Worked problems in binder design: a two-helix minibinder against a Campylobacterota phosphoesterase

The target is a phosphoesterase from Campylobacterota, an enzyme of the class that cleaves phosphate ester bonds; the chain shown may be one domain of it. The binder is a 65-residue minibinder.

Target sequence: MKIGIMSDTHRKTGRAKKVIDLLLKEGVEFILHAGDIVEEEVLEYLEKVHVRYVAVLGNNDFHLYKVVDKYNLTTEPHYFKLAGKTWKLMHYPKYMFPLDTDIIVYGHTHDVDITFNGKNLILNPGEVCARDHGFSTCMTLDITDEKYIVTLFYRKVKTKEWKTKVKEFTLPKA
Starting binder sequence: MTAKSLGFKSEEQLRRWLRYYLEASPEVQRSIIEYLFARMIQNPDGSSDREAFLRFIDERLAELQ

Co-folded model of the target and the binder:
């Protein structure tokens, strides 16, 4: 199963649509948004393209609280099961602890993070908005019985090309 | 050893995590340490020396107090 992961869109709705289009092209079956969505247009686009998704509210999303019933949008931390794994999705880093799920996805820092401690996979997809680093970023996670395969996608603003970096982690046997 | 050994861009980034550590329960403190160590192991400029890592963390925690 392939999952798309994005965060920190802010006011860059065009960049958000480019990320969602990329993730769809890559064949993701589910998209996670780790907060700071800011513009409802991003949620409208997720609905328009009919991809399964879940999003959490970030520190710049309080105005979206009134539309949580319109979208698959919830408060942090959000616990769920997907692809035979337990997940926790949040915006603020403090909610990642304790490391109580197989996979933990956070946002807020705008810094890409791909960390595996042998038990928990910890991910931050960086920033769609390219505010801090000048690159729009997102991730895919492929889950098999044997591996996590994390692909970071990054695109320099004002260019069309997406570049990739791949990290693989071998899963402990059951 | 510095914050860059753990893959942080600055000492302030590391200090933010360590302040969270100081406010946390023992269980959460252990989780934070394991996360920070995992970051160091994966960093090309890091190492797998857990004893040196723990001394480094203790030194930085002492500086915050």
């Amino acid at each position: 199963m392939k999952i798309g992961i994005m965060s920190d869109t802010h006011r860059k709705t065009g960049r958000a649509k480019k990320v969602i289009d990329l993730l769809l092209k890559e064949g993701v079956e589910f998209i996670l948004h780790a907060g700071d969505i800011v513009e409802e247009e991003v949620l409208e686009y997720l609905e328009k393209v009919h991809v399964r998704y879940v999003a959490v509210l970030g520190n710049n999303d309080f105005h979206l609280y009134k539309v949580v019933d319109k979208y698959n949008l919830t408060t942090e931390p959000h616990y769920f099961k997907l692809a035979g794994k337990t997940w926790k999705l949040m915006h603020y880093p403090k909610y990642m602890f304790p490391l109580d799920t197989d996979i933990i996805v956070y946002g807020h820092t705008h810094d890409v993070d791909i960390t595996f401690n042998g038990k928990n996979l910890i991910l931050n997809p960086g920033e769609v908005c390219a505010r801090d680093h000048g690159f729009s970023t997102c991730m895919t996670l492929d889950i098999t019985d044997e591996k996590y395969i994390v692909t970071l996608f990054y695109r320099k603003v004002k260019t069309k090309e997406w570049k990739t970096k791949v990290k693989e982690f071998t899963l402990p046997k059951a | 050893m510095t914050a860059k050994s753990l893959g942080f861009k600055s000492e302030e980034q590391l200090r933010r995590w360590l302040r969270y550590y100081l406010e946390a329960s023992p269980e959460v403190q252990r989780s934070i340490i394991e996360y920070l160590f995992a970051r160091m192991i994966q960093n090309p400029d890091g190492s797998s020396d857990r004893e040196a890592f723990l001394r480094f963390i203790d030194e930085r925690l002492a500086e915050l107090q």

The target site combines a greasy patch with a polar edge. Y92, P93, K94, M96, F97, P98 and L99 form a run of helix and loop. Beside it lie strand residues Y106, D113, I114, T115, F116 and I122, and loop residues D111 and H133. The binder meets this site with K9, in a loop, and two helices. On helix 1, Q13 hydrogen-bonds to target D111, W17 packs on P93, M96 and F97, and Y20 packs on K94. On helix 2, V28, S31 and I32 pack on F97, Y35 reaches both the greasy patch and D113, R39 forms a salt bridge with D113, and Q42 hydrogen-bonds to the backbone of I114 and F116.

Every structure and every outcome below is a model's prediction; no experiment has tested any of them. Each mutant is compared with the running best, which at first is the starting design.

1. Problem: Position 20 is on helix 1 and position 35 on helix 2. Does Y20W/Y35I make this binder a weaker binder of the target? Solution: Yes, much weaker, by prediction, so the running best is unchanged. Y35 packs on target F97, D113, T115 and I122 and hydrogen-bonds to Y106 and D113. I35 keeps F97 and I122 and adds L99, but has no hydrogen bonds. W20 trades K94 for P93. A likely reason is that isoleucine lacks the polar group that tyrosine offers Y106 and D113, though Y20W may contribute.

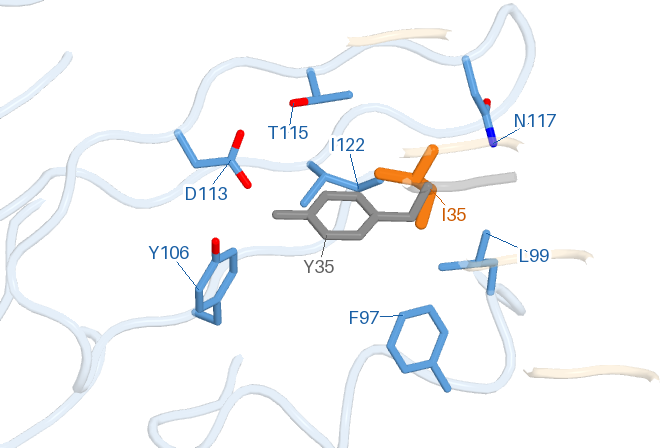
Close-up of Y35I, with the old side chain gray, the new one orange and target residues including F97, Y106, D113 and I122 blue. Only one of the repeated predictions is pictured each time, with dashes for its possible hydrogen bonds; only those that persist from model to model count as bonds in the text.

2. Problem: All three positions are on helix 2. Is E27F/A38Q/R39L something I'd regret ordering, binding-wise? Solution: Probably; predicted binding gets far worse, and the running best stays. E27 has no steady target contact, A38 packs on target N117, and R39 forms a salt bridge with D113. The model finds no reliable placement for the mutant, so its new contacts cannot be read. Leucine carries no charge to pair with D113, which may be part of the loss.

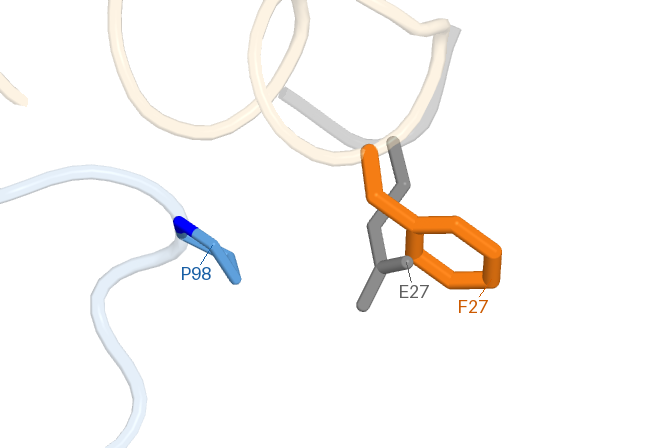
Close-up of E27F, with the mutant laid onto the earlier design's pose and target P98 drawn.

3. Problem: One mutation is in the loop, one on helix 1 and two on helix 2. Does K9F/Q13L/Y35A/Q42I help or hurt? Solution: It is predicted to hurt, badly, and is not carried forward. Four polar contacts are at stake: K9 with target H133, Q13 with D111, Y35 with Y106 and D113, and Q42 with the backbone of I114 and F116. The mutant's binding mode is unresolved. All four replacements have nonpolar side chains that cannot make those hydrogen bonds, a plausible cause that the four share.

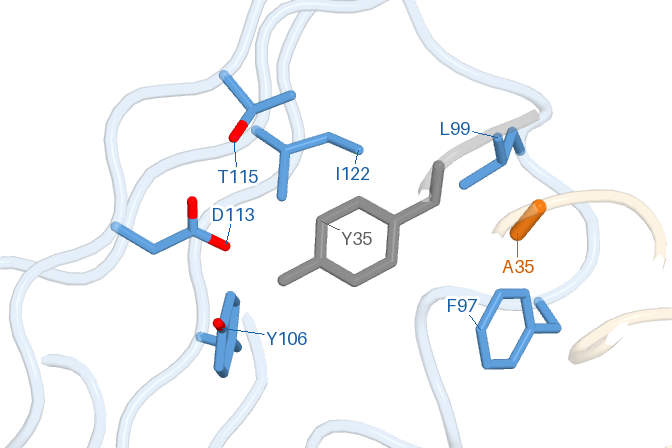
Close-up of Y35A, with target residues including F97, Y106, D113, T115 and I122.

4. Problem: R16 and Y20 are on helix 1, S31 and Q42 on helix 2. Would R16Y/Y20L/S31G/Q42N tighten or loosen the grip on the target? Solution: Tighten it, according to the prediction; the mutant becomes the running best, with all four mutations. R16 has no steady contact, while Y16 packs on target P93. L20 still packs on K94. G31 only grazes F97 and L99, where S31 packs on F97. N42 keeps T115 and the F116 backbone hydrogen bond but gives up the one to I114. The new aromatic contact at P93 may help, but the four effects cannot be separated.

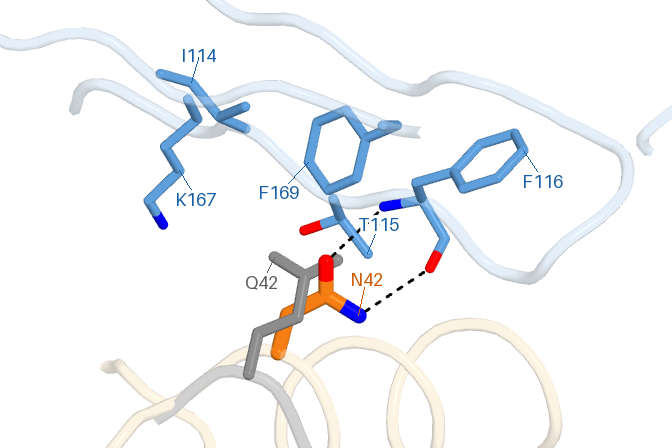
Close-up of Q42N, with target I114, T115, F116, K167 and F169.

5. Problem: Choose one label for G31P/I32A/Y35V, all on helix 2: beneficial, detrimental, or neutral. Solution: Detrimental, and strongly so by prediction; the running best stands. I32 packs on target F97, and Y35 packs on M96, F97, T115 and I122 while hydrogen-bonding to Y106 and D113. No dependable arrangement emerges for the mutant. Alanine and valine are smaller than the residues they replace, and valine also lacks tyrosine's hydroxyl, so lost packing and lost polarity are both reasonable suspects.

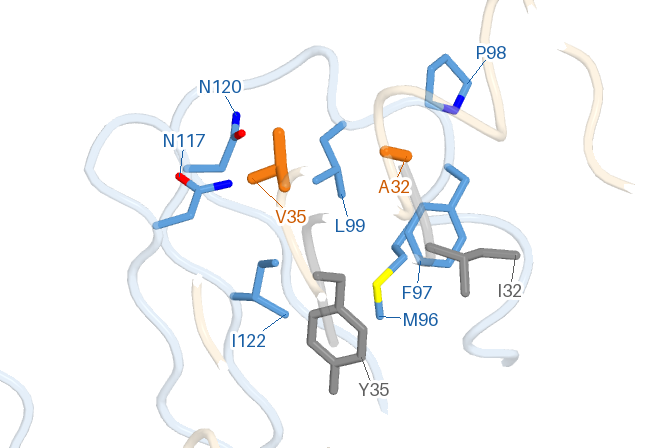
Close-up of Y35V and I32A, with the mutant laid onto the earlier design's pose and target residues including M96, F97, L99 and I122.

6. Problem: Position 9 is in the loop; the others are on helix 2. Does K9R/E27N/R39K/N42L make this binder a weaker binder of the target? Solution: Yes, far weaker, the model predicts, and the running best remains. R9 keeps the salt bridge with target D111 and the packing on H133 but loses the H133 hydrogen bond. N27 grazes P98 just as E27 does, and K39 keeps the salt bridge with D113. L42 loses both T115 and the F116 backbone hydrogen bond. Leucine's nonpolar side chain cannot replace that bond, which may explain much of the drop.

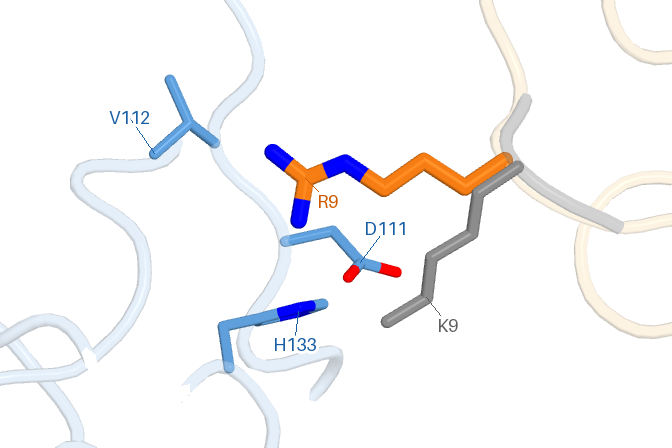
Close-up of K9R, with target D111, V112 and H133.

7. Problem: K9R returns, now with two helix 2 mutations. Is K9R/I32F/R39Q something I'd regret ordering, binding-wise? Solution: Probably; predicted binding is far worse, and nothing is carried forward. K9 bridges to target D111 and hydrogen-bonds to H133, I32 packs on F97, and R39 bridges to D113. The mutant cannot be placed with any assurance. Glutamine is uncharged, so it cannot keep the salt bridge with D113; that may matter, but no single mutation can be blamed.

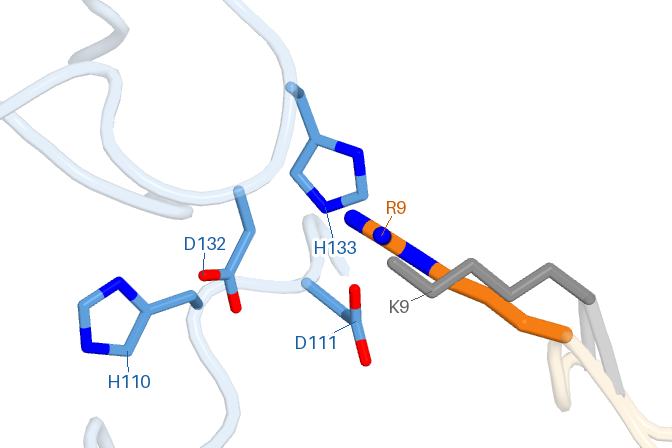
Close-up of K9R, with the mutant laid onto the earlier design's pose and target H110, D111, D132 and H133.

8. Problem: Two mutations are on helix 1 and two on helix 2. Does Y16S/W17Y/V28M/I32F help or hurt? Solution: It is predicted to hurt, so the running best is kept. Y16 packs on target P93; S16 has no steady contact. W17 packs on P93, M96, F97 and Y106, whereas Y17 keeps P93 and gains a hydrogen bond to Y106. M28 moves from F97 to P98, and F32 stays on F97. Serine is small and polar, a poor substitute for an aromatic ring beside P93, which could account for some of the loss.

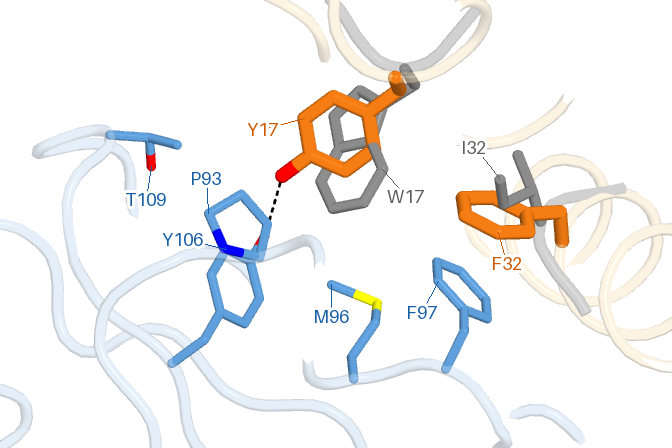
Close-up of W17Y and I32F, with target P93, M96, F97, Y106 and T109.

9. Problem: Position 13 is on helix 1, positions 32 and 42 on helix 2. Would Q13F/I32G/N42Q tighten or loosen the grip on the target? Solution: Loosen it, by a wide margin in the prediction; the running best holds. F13 only brushes target T109 and D111, where Q13 hydrogen-bonds to D111. G32 hardly reaches F97. Q42 loses T115 but hydrogen-bonds to the backbone of both I114 and F116. K9 shifts away from H133 and gains a salt bridge with D132. Glycine has no side chain to fill the space at F97, one probable weakness.

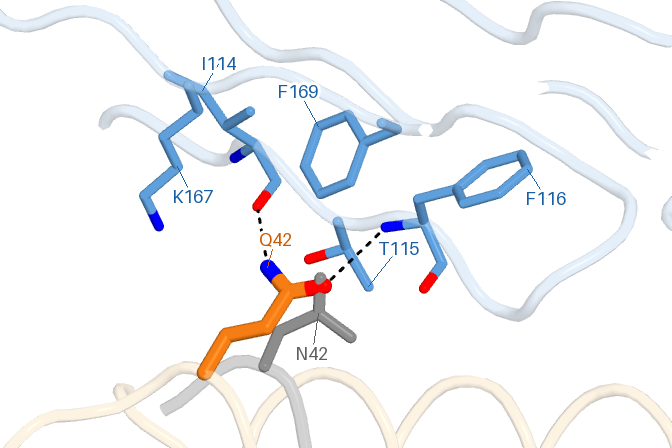
Close-up of N42Q, with target I114, T115, F116, K167 and F169.

10. Problem: Choose one label for Y16R/L20S on helix 1 with V28P on helix 2: beneficial, detrimental, or neutral. Solution: Detrimental, with a large predicted loss; the running best is untouched. Y16 packs on target P93, L20 on K94 and V28 on F97. The mutant has no trustworthy modelled pose, so what replaces these contacts is unknown. R16 and S20 put polar side chains where the running best uses largely nonpolar packing, which may contribute.

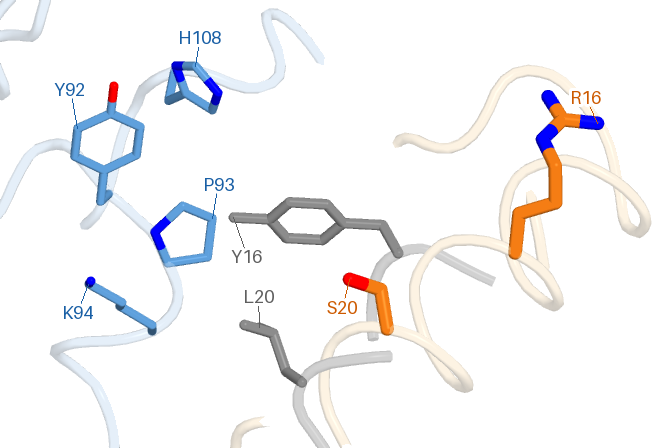
Close-up of Y16R and L20S, with the mutant laid onto the earlier design's pose and target Y92, P93, K94 and H108.

11. Problem: All three positions are on helix 2. Does G31L/R39K/N42S make this binder a weaker binder of the target? Solution: Yes, weaker by prediction, and the running best stays. L31 gains packing on target F97, P98 and L99, and K39 keeps the salt bridge with D113. S42 loses T115 and the side-chain hydrogen bond to the F116 backbone, though its own backbone bonds to K167. K9 loses its hydrogen bond to H133. Serine is shorter than asparagine, so lost reach at 42 may outweigh the gain at 31.

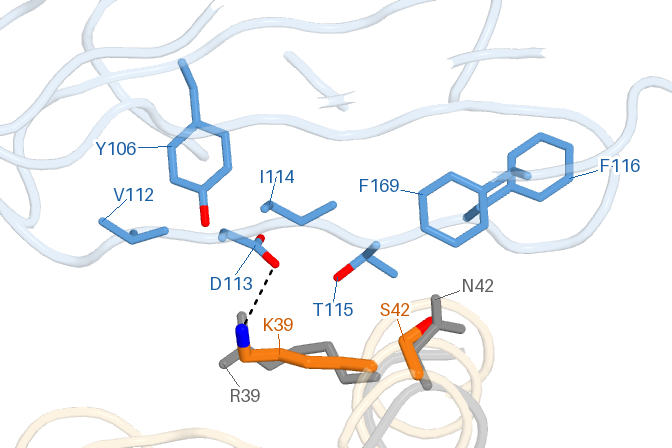
Close-up of N42S and R39K, with target residues including Y106, D113, T115 and F116.

12. Problem: The mutations fall in the loop, on helix 1 and on helix 2. Is K9E/Y16F/G31E something I'd regret ordering, binding-wise? Solution: No, it is predicted to improve binding, and the mutant becomes the running best with all three mutations. F16 packs on target Y92, P93, H108 and T109, where Y16 has only P93. E31 packs on F97 and P98 and hydrogen-bonds to the L99 backbone. E9 keeps H133 but loses the salt bridge with D111. The broader contacts at 16 and 31 may offset that loss; the contacts do not show why K9E is tolerated.

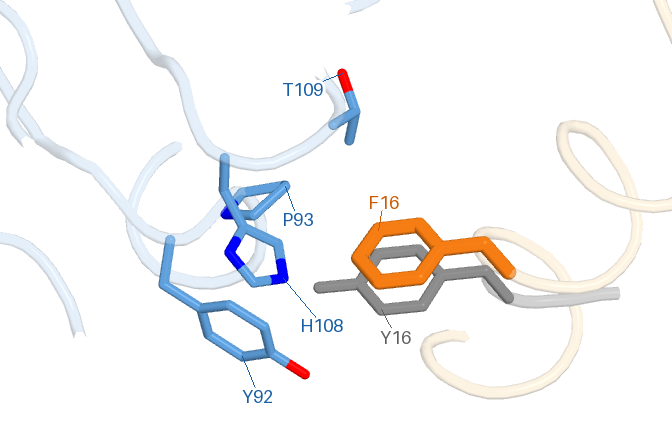
Close-up of Y16F, with target Y92, P93, H108 and T109.

13. Problem: One mutation is in the loop and two are on helix 2. Does E9V/E31D/R39Y help or hurt? Solution: It is predicted to hurt severely, and the running best remains. V9 loses the hydrogen bond to target H133. D31 keeps F97 but not P98 or the L99 backbone. Y39 packs on D113 without R39's salt bridge. Aspartate is shorter than glutamate and tyrosine is normally uncharged, so reach and charge are both likely losses.

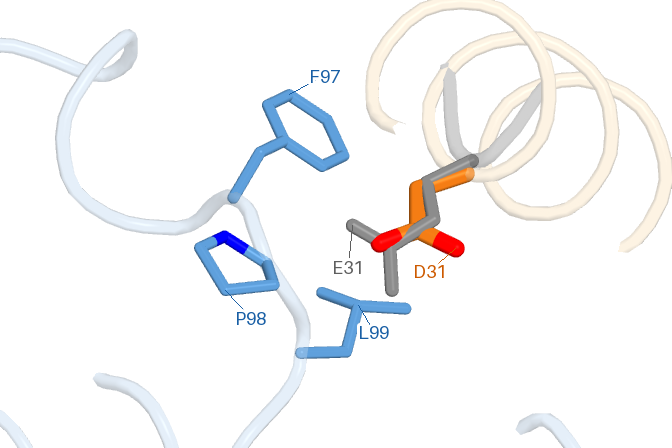
Close-up of E31D, with target F97, P98 and L99.

14. Problem: All three positions are on helix 1. Would F16N/W17F/L20D tighten or loosen the grip on the target? Solution: Loosen it greatly, the model predicts; the running best is retained. N16 loses every steady contact F16 makes, F17 keeps only F97 of W17's four partners, and D20 gives up target Y92 and merely grazes K94. The whole pose shifts, and E9 and Q13 lose their contacts with H133 and D111. Replacing nonpolar side chains with polar ones at 16 and 20 probably weakens the packing.

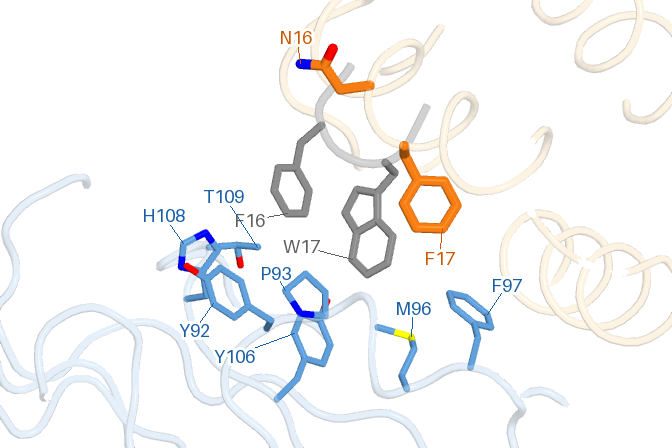
Close-up of W17F and F16N, with target residues including Y92, P93, M96, F97 and Y106.

15. Problem: Choose one label for F16L on helix 1 with R39N on helix 2: beneficial, detrimental, or neutral. Solution: Detrimental, and heavily so in the prediction; neither mutation is kept. F16 packs on target Y92, P93, H108 and T109, while R39 bridges to D113 and packs on T115. The mutant's position on the target is uncertain. Leucine is not aromatic and asparagine is not charged, so either change could be costly.

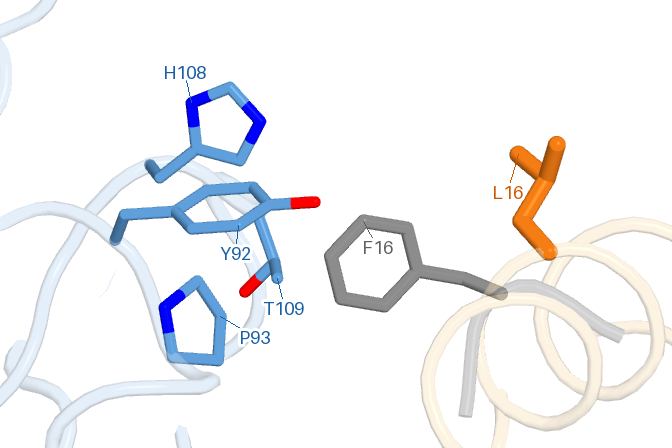
Close-up of F16L, with the mutant laid onto the earlier design's pose and target Y92, P93, H108 and T109.

16. Problem: Position 13 is on helix 1 and position 31 on helix 2. Does Q13I/E31Q make this binder a weaker binder of the target? Solution: Yes, far weaker by prediction, and the running best stands. I13 still packs on target D111 but loses the hydrogen bond. Q31 still packs on F97 and P98 but loses the bond to the L99 backbone. E9 packs on H133 instead of hydrogen-bonding to it. Packing largely survives while polar contacts vanish, which suggests that those contacts matter.

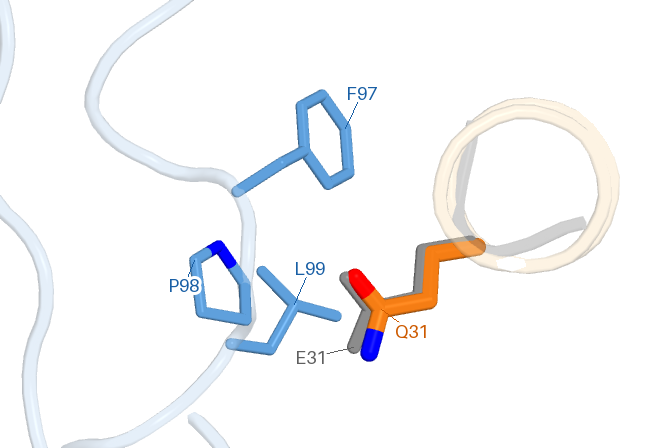
Close-up of E31Q, with target F97, P98 and L99.

17. Problem: Both positions are on helix 1. Is Q13K/W17Y something I'd regret ordering, binding-wise? Solution: No, it is predicted to improve binding, and the mutant becomes the running best with both mutations. K13 forms a salt bridge with target D111 and hydrogen-bonds to the T109 backbone. Y17 keeps M96 and F97 but drops P93 and Y106. F16 gains K94 and loses H108 and T109. Opposite charges at 13 and D111 are the likeliest benefit, though W17Y is not tested apart from it.

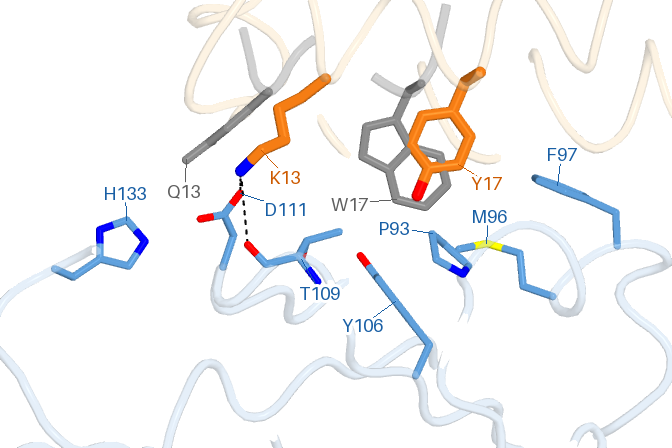
Close-up of W17Y and Q13K, with target residues including M96, F97, T109 and D111.

18. Problem: Position 16 is on helix 1, positions 31 and 35 on helix 2. Does F16M/E31Y/Y35W help or hurt? Solution: It is predicted to hurt badly, so the running best stays. M16 leaves target Y92, P93 and K94 for Y106. Y31 keeps all of E31's contacts, including the L99 backbone bond. W35 retains F97, T115 and I122 and adds L99, but loses M96 and the hydrogen bonds to Y106 and D113. The pose also shifts. Tryptophan keeps the aromatic bulk without tyrosine's hydroxyl, a plausible reason for the drop.

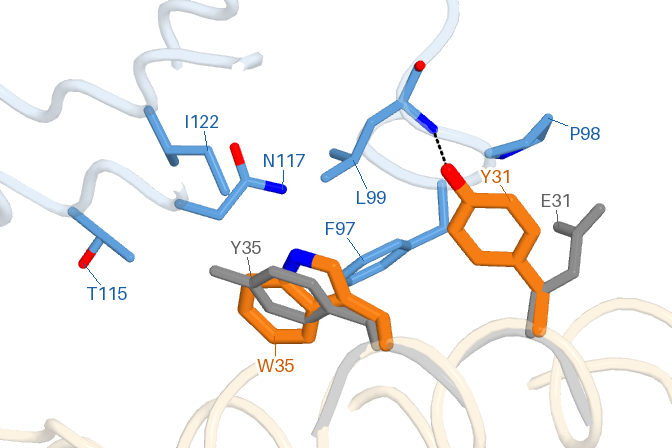
Close-up of Y35W and E31Y, with the old binder laid onto the new pose and target residues including F97, L99, T115 and I122.

The overall best is the mutant from problem 17, predicted to be far better than the starting design. It carries K9E, Q13K, R16F, W17Y, Y20L, S31E and Q42N.

Final binder sequence: MTAKSLGFESEEKLRFYLRLYLEASPEVQREIIEYLFARMINNPDGSSDREAFLRFIDERLAELQ

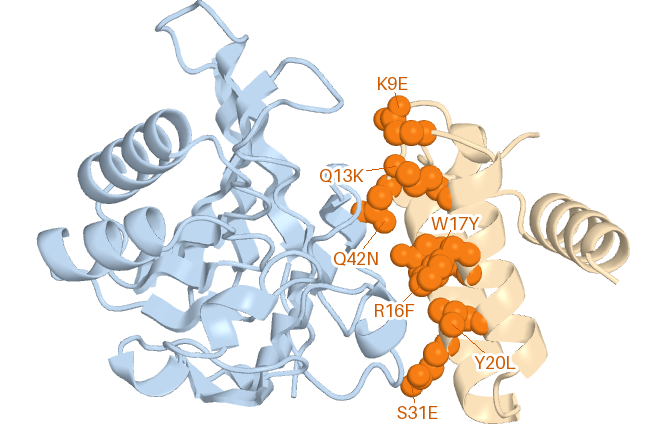
The whole final complex, with the target pale blue, the binder pale orange and the side chains that differ from the start shown as orange spheres.

What this target wants from a binder can be stated only as what the predictions favor, because every mutant combined several mutations. They favor tyrosine at 35, which pairs packing on F97 and I122 with hydrogen bonds to Y106 and D113; isoleucine, alanine, valine and tryptophan all appear in much weaker mutants. They favor nonpolar V28 and I32 against F97, and an aromatic at 16 near Y92 and P93, with phenylalanine in the final design. Leucine suits 20, and tyrosine at 17 is acceptable, having appeared in both a weaker and a stronger mutant.

Among polar positions, lysine at 13 matches D111, and arginine at 39 matches D113. Lysine at 39 keeps that salt bridge yet appears only in weaker mutants, so charge alone may not suffice. Glutamate at 31 reaches the L99 backbone, and asparagine at 42 the F116 backbone. Glutamate at 9 is the puzzle: it sits near D111 with like charge, yet belongs to the best design.

The predictions advise against nonpolar replacements at 13 and 42, uncharged ones at 39, and small or polar ones at 16 and 32. They also caution that keeping a contact guarantees nothing: Q42 and Y31 keep their backbone hydrogen bonds in mutants that still fare far worse.